Engineer: This site on Staphylococcus aureus ribosomal protein uL24 mixes hydrophobic side chains with charged and polar ones, across strands and loops. How can a nanobody cover the greasy parts while giving the polar groups partners?

The target is: MHIKKGDNVKVIAGKDKGKEGKVIATLPKKDRVVVEGVNIMKKHQKPTQLNPEGGILETEAAIHVSNVQLLDPKTNEPTRVGYKFVDGKKVRIAKKSGEEIKSNN

The starting nanobody is: EVQLVESGGGLVQPGRSLTLSCAASGFTFSNNPSGWYRQAPGKQRELVAAIVNGRTKYADSVKGRFTISRDNAKNSIYLQMNSLRPEDTALYYCAAERITFYSKDSYWGQGTQVTVSS

Analyst: Every structure and binding effect here, however plausible, is computed rather than measured. Numbering is sequential along each chain, not by an antibody scheme, and substitutions are always in the binder.

Engineer: What does Phe101→Tyr + Ser103→Tyr do in CDR3?

Analyst: Phe101 lies against target Met41, Lys43 and Thr59 through Ala61, with a backbone hydrogen bond to Glu60; Ser103 grazes target Ala25. The pair is expected to reduce affinity. No reliable binding geometry emerges, so contacts cannot explain why.

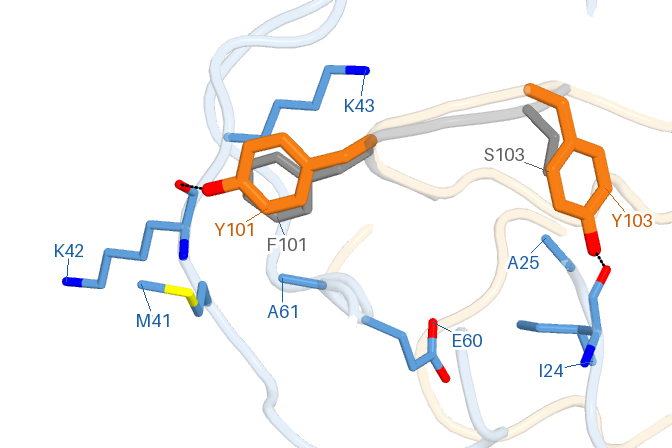
Phe101→Tyr + Ser103→Tyr is shown near target Ala25, Met41 and Glu60, with old side chains gray, new ones orange and target residues blue. Only one of the repeated predictions is pictured each time, with dashes for its possible hydrogen bonds; the text counts only contacts that most of the models share.

Engineer: And Val52→Ser + Thr100→Arg + Asp105→Gln?

Analyst: Val52 touches target Asn51, Thr100 meets target Ile24 and Val34, and Asp105 skims target Lys5. Predicted affinity is about unchanged. Ser52 hydrogen-bonds to target Asn51 and Arg100 forms a salt bridge with target Glu60, while Gln105 lacks a steady partner. Hydrogen bonds lost elsewhere may offset the gains.

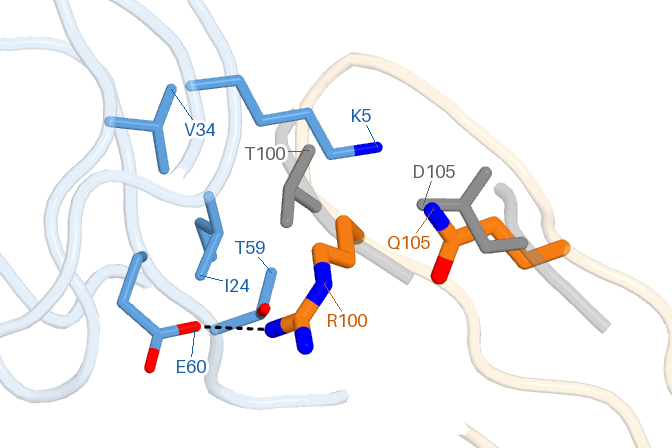
Thr100→Arg + Asp105→Gln appears with target Lys5, Ile24 and Glu60.

Engineer: What about Thr100→Trp + Lys104→Leu?

Analyst: Thr100 rests on target Ile24 and Val34, and Lys104 brushes target Thr48. This variant is inferior by the score and cannot be placed confidently. Tryptophan may be too bulky here, but its effect is not isolated.

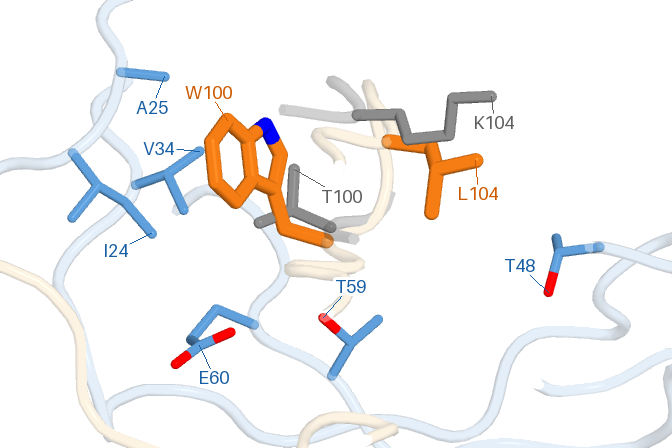
Thr100→Trp + Lys104→Leu is drawn with target Ile24, Val34 and Thr48.

Engineer: In CDR2, how does Val52→Asn + Lys57→Ile fare?

Analyst: The originals contact target loop residues Asn51 and Pro52, respectively. Replacing them is expected to reduce affinity. Asn52 hydrogen-bonds to target Asn51 and Ile57 still meets Pro52, so the cost may lie in CDR3, which loses contacts with target Val34, Gln45 and Leu50.

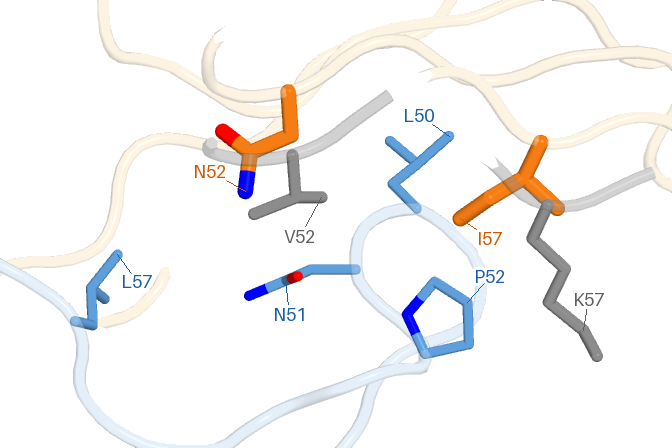
Val52→Asn + Lys57→Ile is shown beside target Asn51 and Pro52.

Engineer: And Asn31→Val + Val52→Ile + Ser103→Leu?

Analyst: Asn31 and Ser103 only skim target Leu57 and Ala25, while Val52 meets target Asn51. By the score, the result is inferior. Ile52 keeps that contact and Leu103 reaches target Ile24, but Val31 sits at the edge of target Glu58 and Glu60, plausibly poor company for a hydrocarbon.

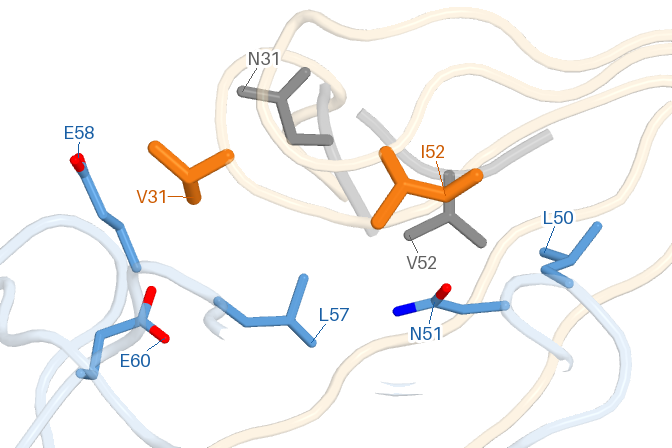
Val52→Ile + Asn31→Val appears with target Asn51, Glu58 and Glu60.

Engineer: What follows from Ile99→Val + Phe101→Glu?

Analyst: Ile99 lies against target Lys43, Gln45 and Leu57, next to Phe101's broad footprint. The score is essentially level. Val99 keeps only its backbone hydrogen bond to target Thr59, while Glu101 pairs with target Lys43, a salt bridge that may compensate for lost packing.

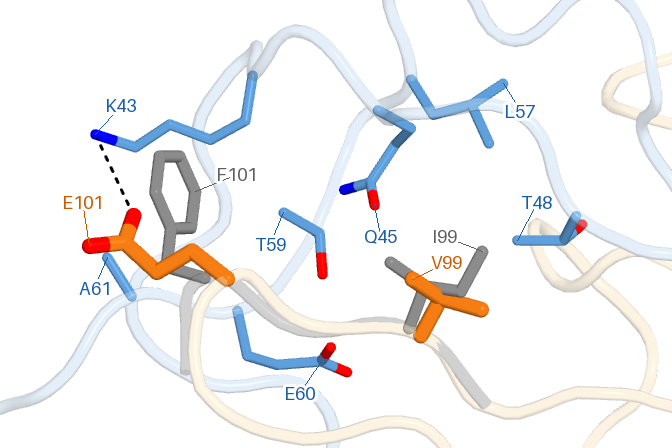
Phe101→Glu + Ile99→Val is drawn with target Lys43, Gln45 and Thr59.

Engineer: How about Val52→Ala + Asp105→Glu?

Analyst: Val52 contacts target Asn51, and Asp105 scarcely reaches target Lys5. Affinity is expected to stay similar. Ala52 retains its partner and the longer Glu105 forms a salt bridge with Lys5, perhaps balanced by CDR3 contacts lost at target Ile24, Val34 and Leu50.

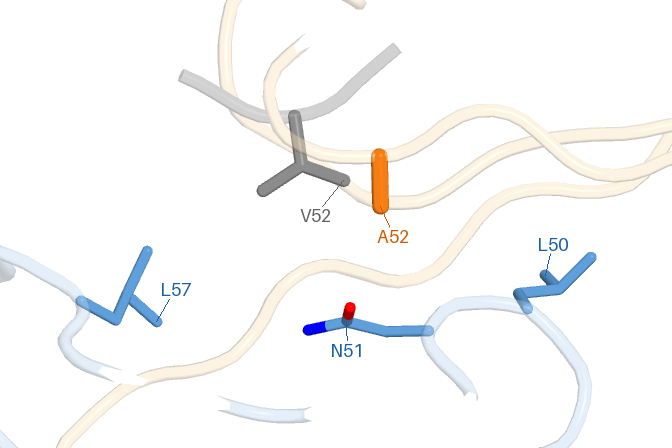
Val52→Ala is shown near target Leu50, Asn51 and Leu57.

Engineer: And Ala50→Leu + Ile99→Ser?

Analyst: Binder Ala50 touches target Leu50; Ile99 covers target Lys43, Gln45 and Leu57. This trial roughly ties the incumbent. The new leucine also reaches target Pro52, and Ser99 hydrogen-bonds to target Lys43 and Gln45, suggesting that polar contacts can stand in for packing there.

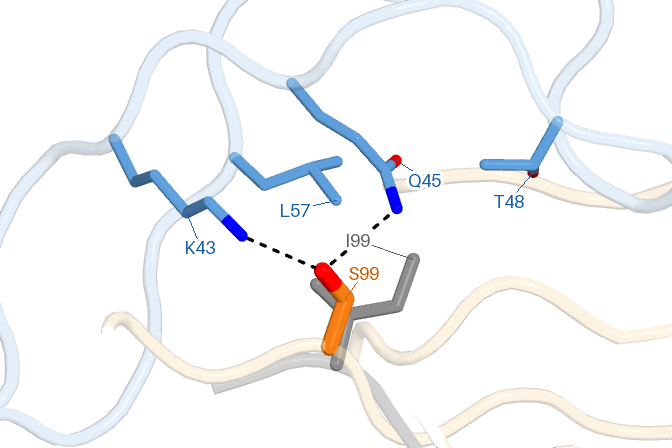
Ile99→Ser appears beside target Lys43 and Gln45.

Engineer: What does Ser34→Leu + Tyr102→Thr + Lys104→Leu give?

Analyst: Tyr102 spans target Leu27, Val34, Ala61 and Ala62; Ser34 and Lys104 graze target Leu50 and Thr48. Predicted affinity hardly moves. Thr102 keeps only Leu27 and Leu34 remains peripheral, but Leu104 settles against target Thr48, possibly recovering some lost contact.

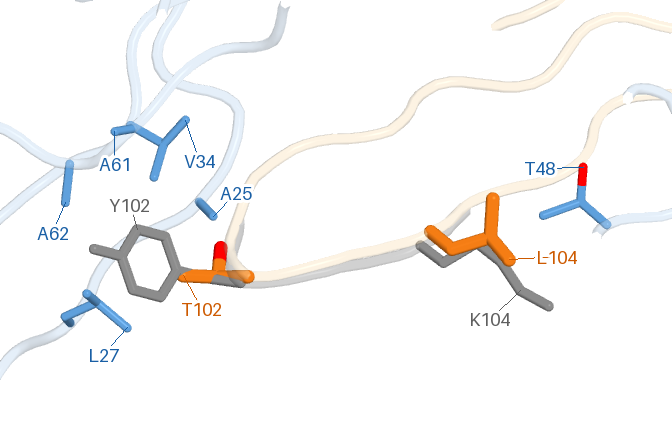
Tyr102→Thr + Lys104→Leu is drawn with target Leu27, Val34 and Thr48.

Engineer: And Asn53→Gly + Phe101→Gln?

Analyst: Asn53 hydrogen-bonds to the backbone of target Ile56, and Phe101 covers the strands around target Met41 and Glu60. The variant is comparable by the score. Gly53 has no stable contact and Gln101 merely brushes target Lys43. New backbone hydrogen bonds to target Lys22 and Gln45 might compensate.

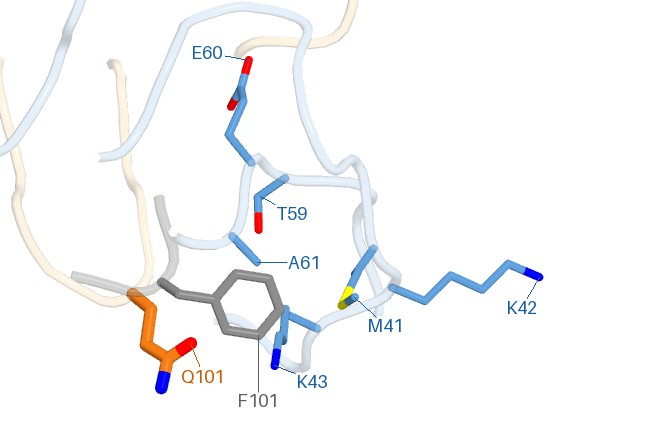
Phe101→Gln is shown with target Met41, Lys43 and Glu60.

Engineer: What of Thr28→His + Lys57→Leu + Thr100→Ser?

Analyst: Thr28 skims target Glu36, Lys57 meets target Pro52, and Thr100 touches target Ile24 and Val34. Reduced affinity is expected, so the starting design remains the incumbent. The first two positions keep their contacts, while Ser100 trades Val34 for a backbone hydrogen bond to target Lys43. Thinner hydrophobic packing may contribute.

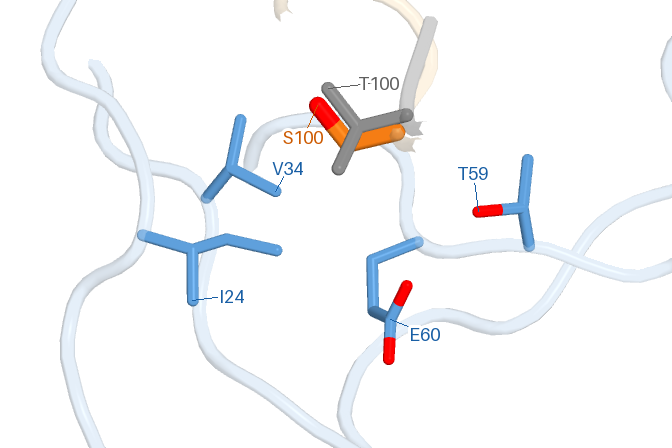
Thr100→Ser appears near target Ile24 and Val34.

Engineer: How does Asn31→Arg + Lys57→Asn fare?

Analyst: Asn31 hardly reaches target Leu57, and Lys57 rests on target Pro52. The pair is expected to enhance affinity and is carried forward. Arg31 lies against target Ile40 and forms a salt bridge with target Glu60. Asn57 keeps Pro52, and binder Arg55 gains hydrogen bonds to target Asn51 and Gly54. Arginine probably suits the acidic patch better than valine does, though neither substitution is tested alone.

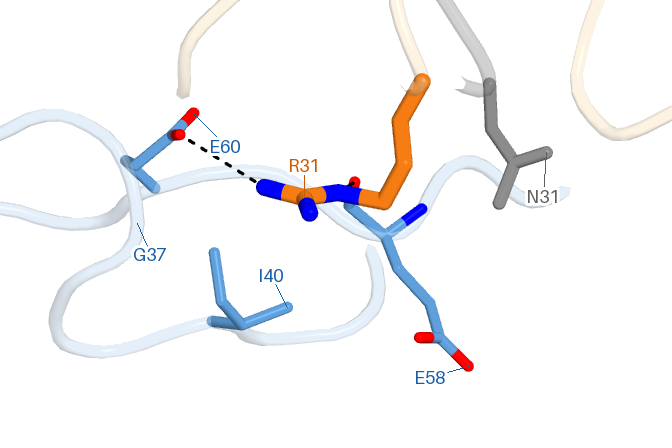
Asn31→Arg is drawn with target Ile40, Glu58 and Glu60.

Engineer: On that incumbent, what about Asn57→Arg + Glu97→Leu?

Analyst: Asn57 touches target Pro52, while Glu97 hydrogen-bonds to target Thr48 and the Leu50 backbone. The design is inferior by the score, with no dependable placement. Leucine's side chain cannot make those bonds, which is one possible cause.

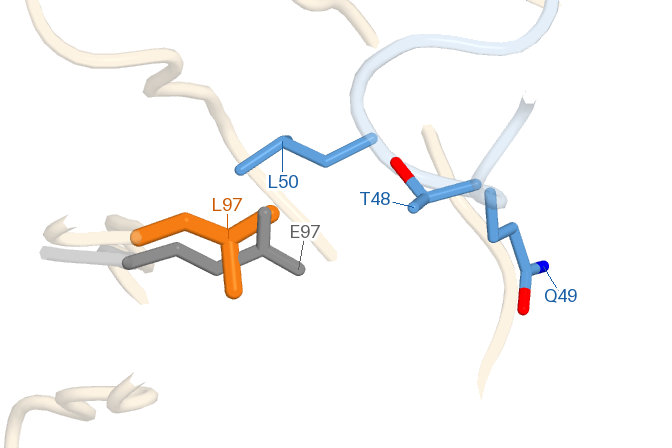
Glu97→Leu is shown beside target Thr48, Gln49 and Leu50.

Engineer: And Gly35→Lys + Glu97→Ser + Thr100→Ile?

Analyst: Gly35 grazes target Leu50, Glu97 bonds to that same loop, and Thr100 contacts target Val34. Together these substitutions are expected to reduce affinity sharply. The geometry is uncertain, but lysine might crowd the loop while serine falls short of it.

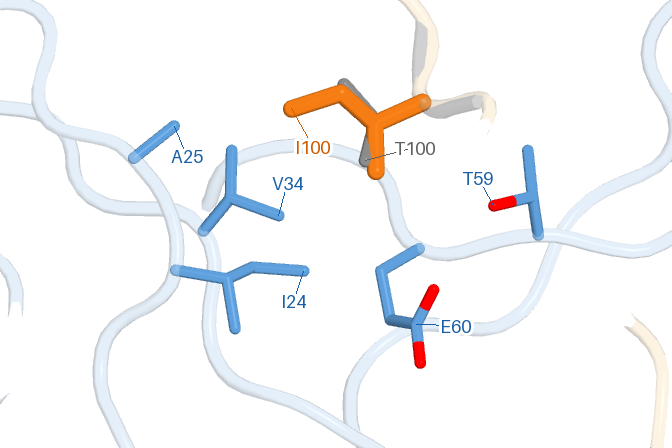
Thr100→Ile appears with target Ile24, Val34 and Glu60.

Engineer: What does Phe101→Met + Lys104→Glu + Asp105→Glu do?

Analyst: Phe101 covers target Met41, Lys43 and Thr59 through Ala61; Lys104 brushes target Thr48, and Asp105 now lacks a steady partner. Superior by the score, this becomes the incumbent. Met101 contacts target Lys43, Glu60 and Ala61. Glu104 forms a salt bridge with target Lys43 and a hydrogen bond to Gln45, while Glu105 pairs with target Lys5. Charge matching likely helps, although Glu105 also appears in a neutral trial.

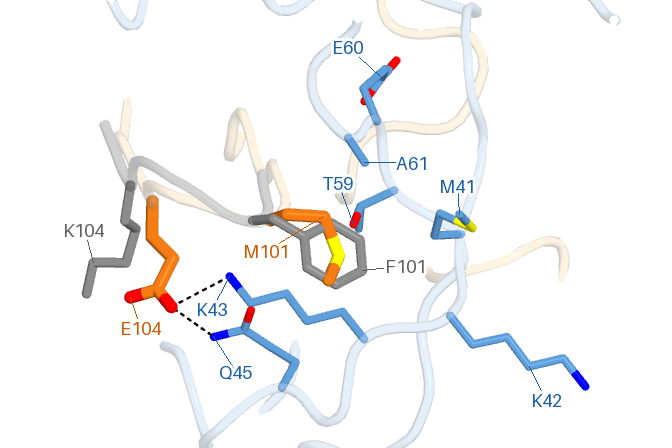
Phe101→Met + Lys104→Glu is drawn with target Lys43, Gln45 and Glu60.

Engineer: And Gly54→Glu + Ile99→Val?

Analyst: Binder Gly54 has no lasting contact, and Ile99 now touches target Lys43, Gln45 and Thr59. Enhanced affinity is expected, and both substitutions are kept. Val99 meets target Lys43, Leu57 and Thr59, binder Pro33 gains target Asn51 and Leu57, and Glu54 stays unpaired. Repacking may help, but the contacts offer no clear explanation.

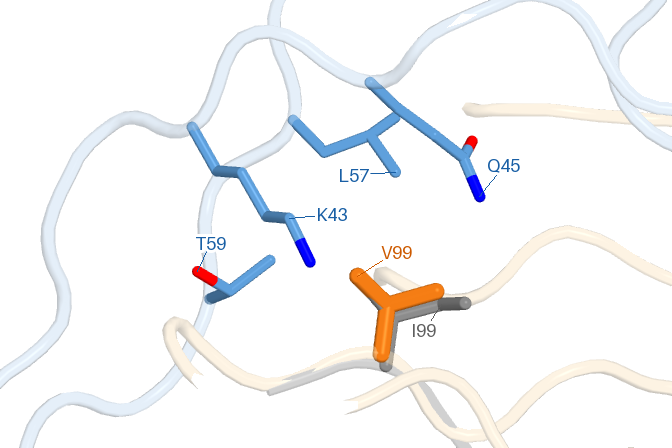
Ile99→Val is shown among target Lys43, Leu57 and Thr59.

Engineer: Which design is best overall?

Analyst: The one carrying Asn31→Arg + Gly54→Glu + Lys57→Asn + Ile99→Val + Phe101→Met + Lys104→Glu + Asp105→Glu. It is far superior to the start by the score, with moderate confidence in its predicted interface.

Its sequence is: EVQLVESGGGLVQPGRSLTLSCAASGFTFSRNPSGWYRQAPGKQRELVAAIVNERTNYADSVKGRFTISRDNAKNSIYLQMNSLRPEDTALYYCAAERVTMYSEESYWGQGTQVTVSS

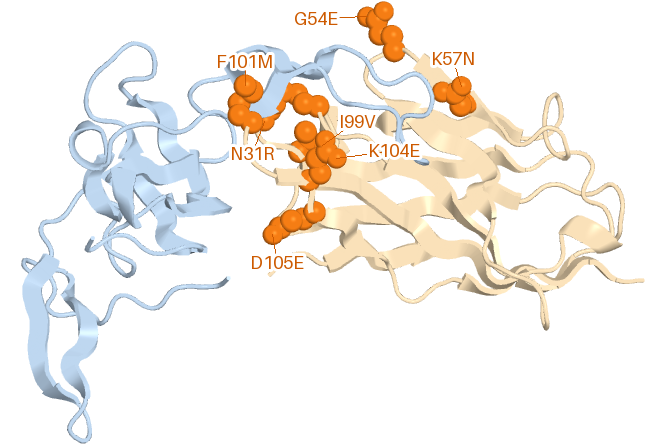
The whole complex shows the target in pale blue and the binder in pale orange, with side chains changed from the start as orange spheres.

Engineer: What does this target want from a binder?

Analyst: The predictions favor moderately sized packing groups flanked by matched charges. Binder Val99, Thr100 and Met101 cover the target's strands, with backbone hydrogen bonds to target Lys43 and Glu60, and binder Tyr102 extends the cover to target Leu27 and Ala62. Around them, a positive side chain at binder position 31 faces target Glu60, and glutamates at 104 and 105 face target Lys43 and Lys5. Binder Pro33, Tyr37 and Ala50 surround target Leu50, while binder Glu97 and Arg55 hydrogen-bond to its loop.

The predictions disfavor combinations that remove Glu97, put tryptophan at 100, place tyrosines at 101 and 103, or make 57 aliphatic. Since every trial combines substitutions, these preferences remain inferences. A new salt bridge often leaves predicted affinity unchanged when other contacts are lost, so the favored designs add charge pairs while keeping the packing.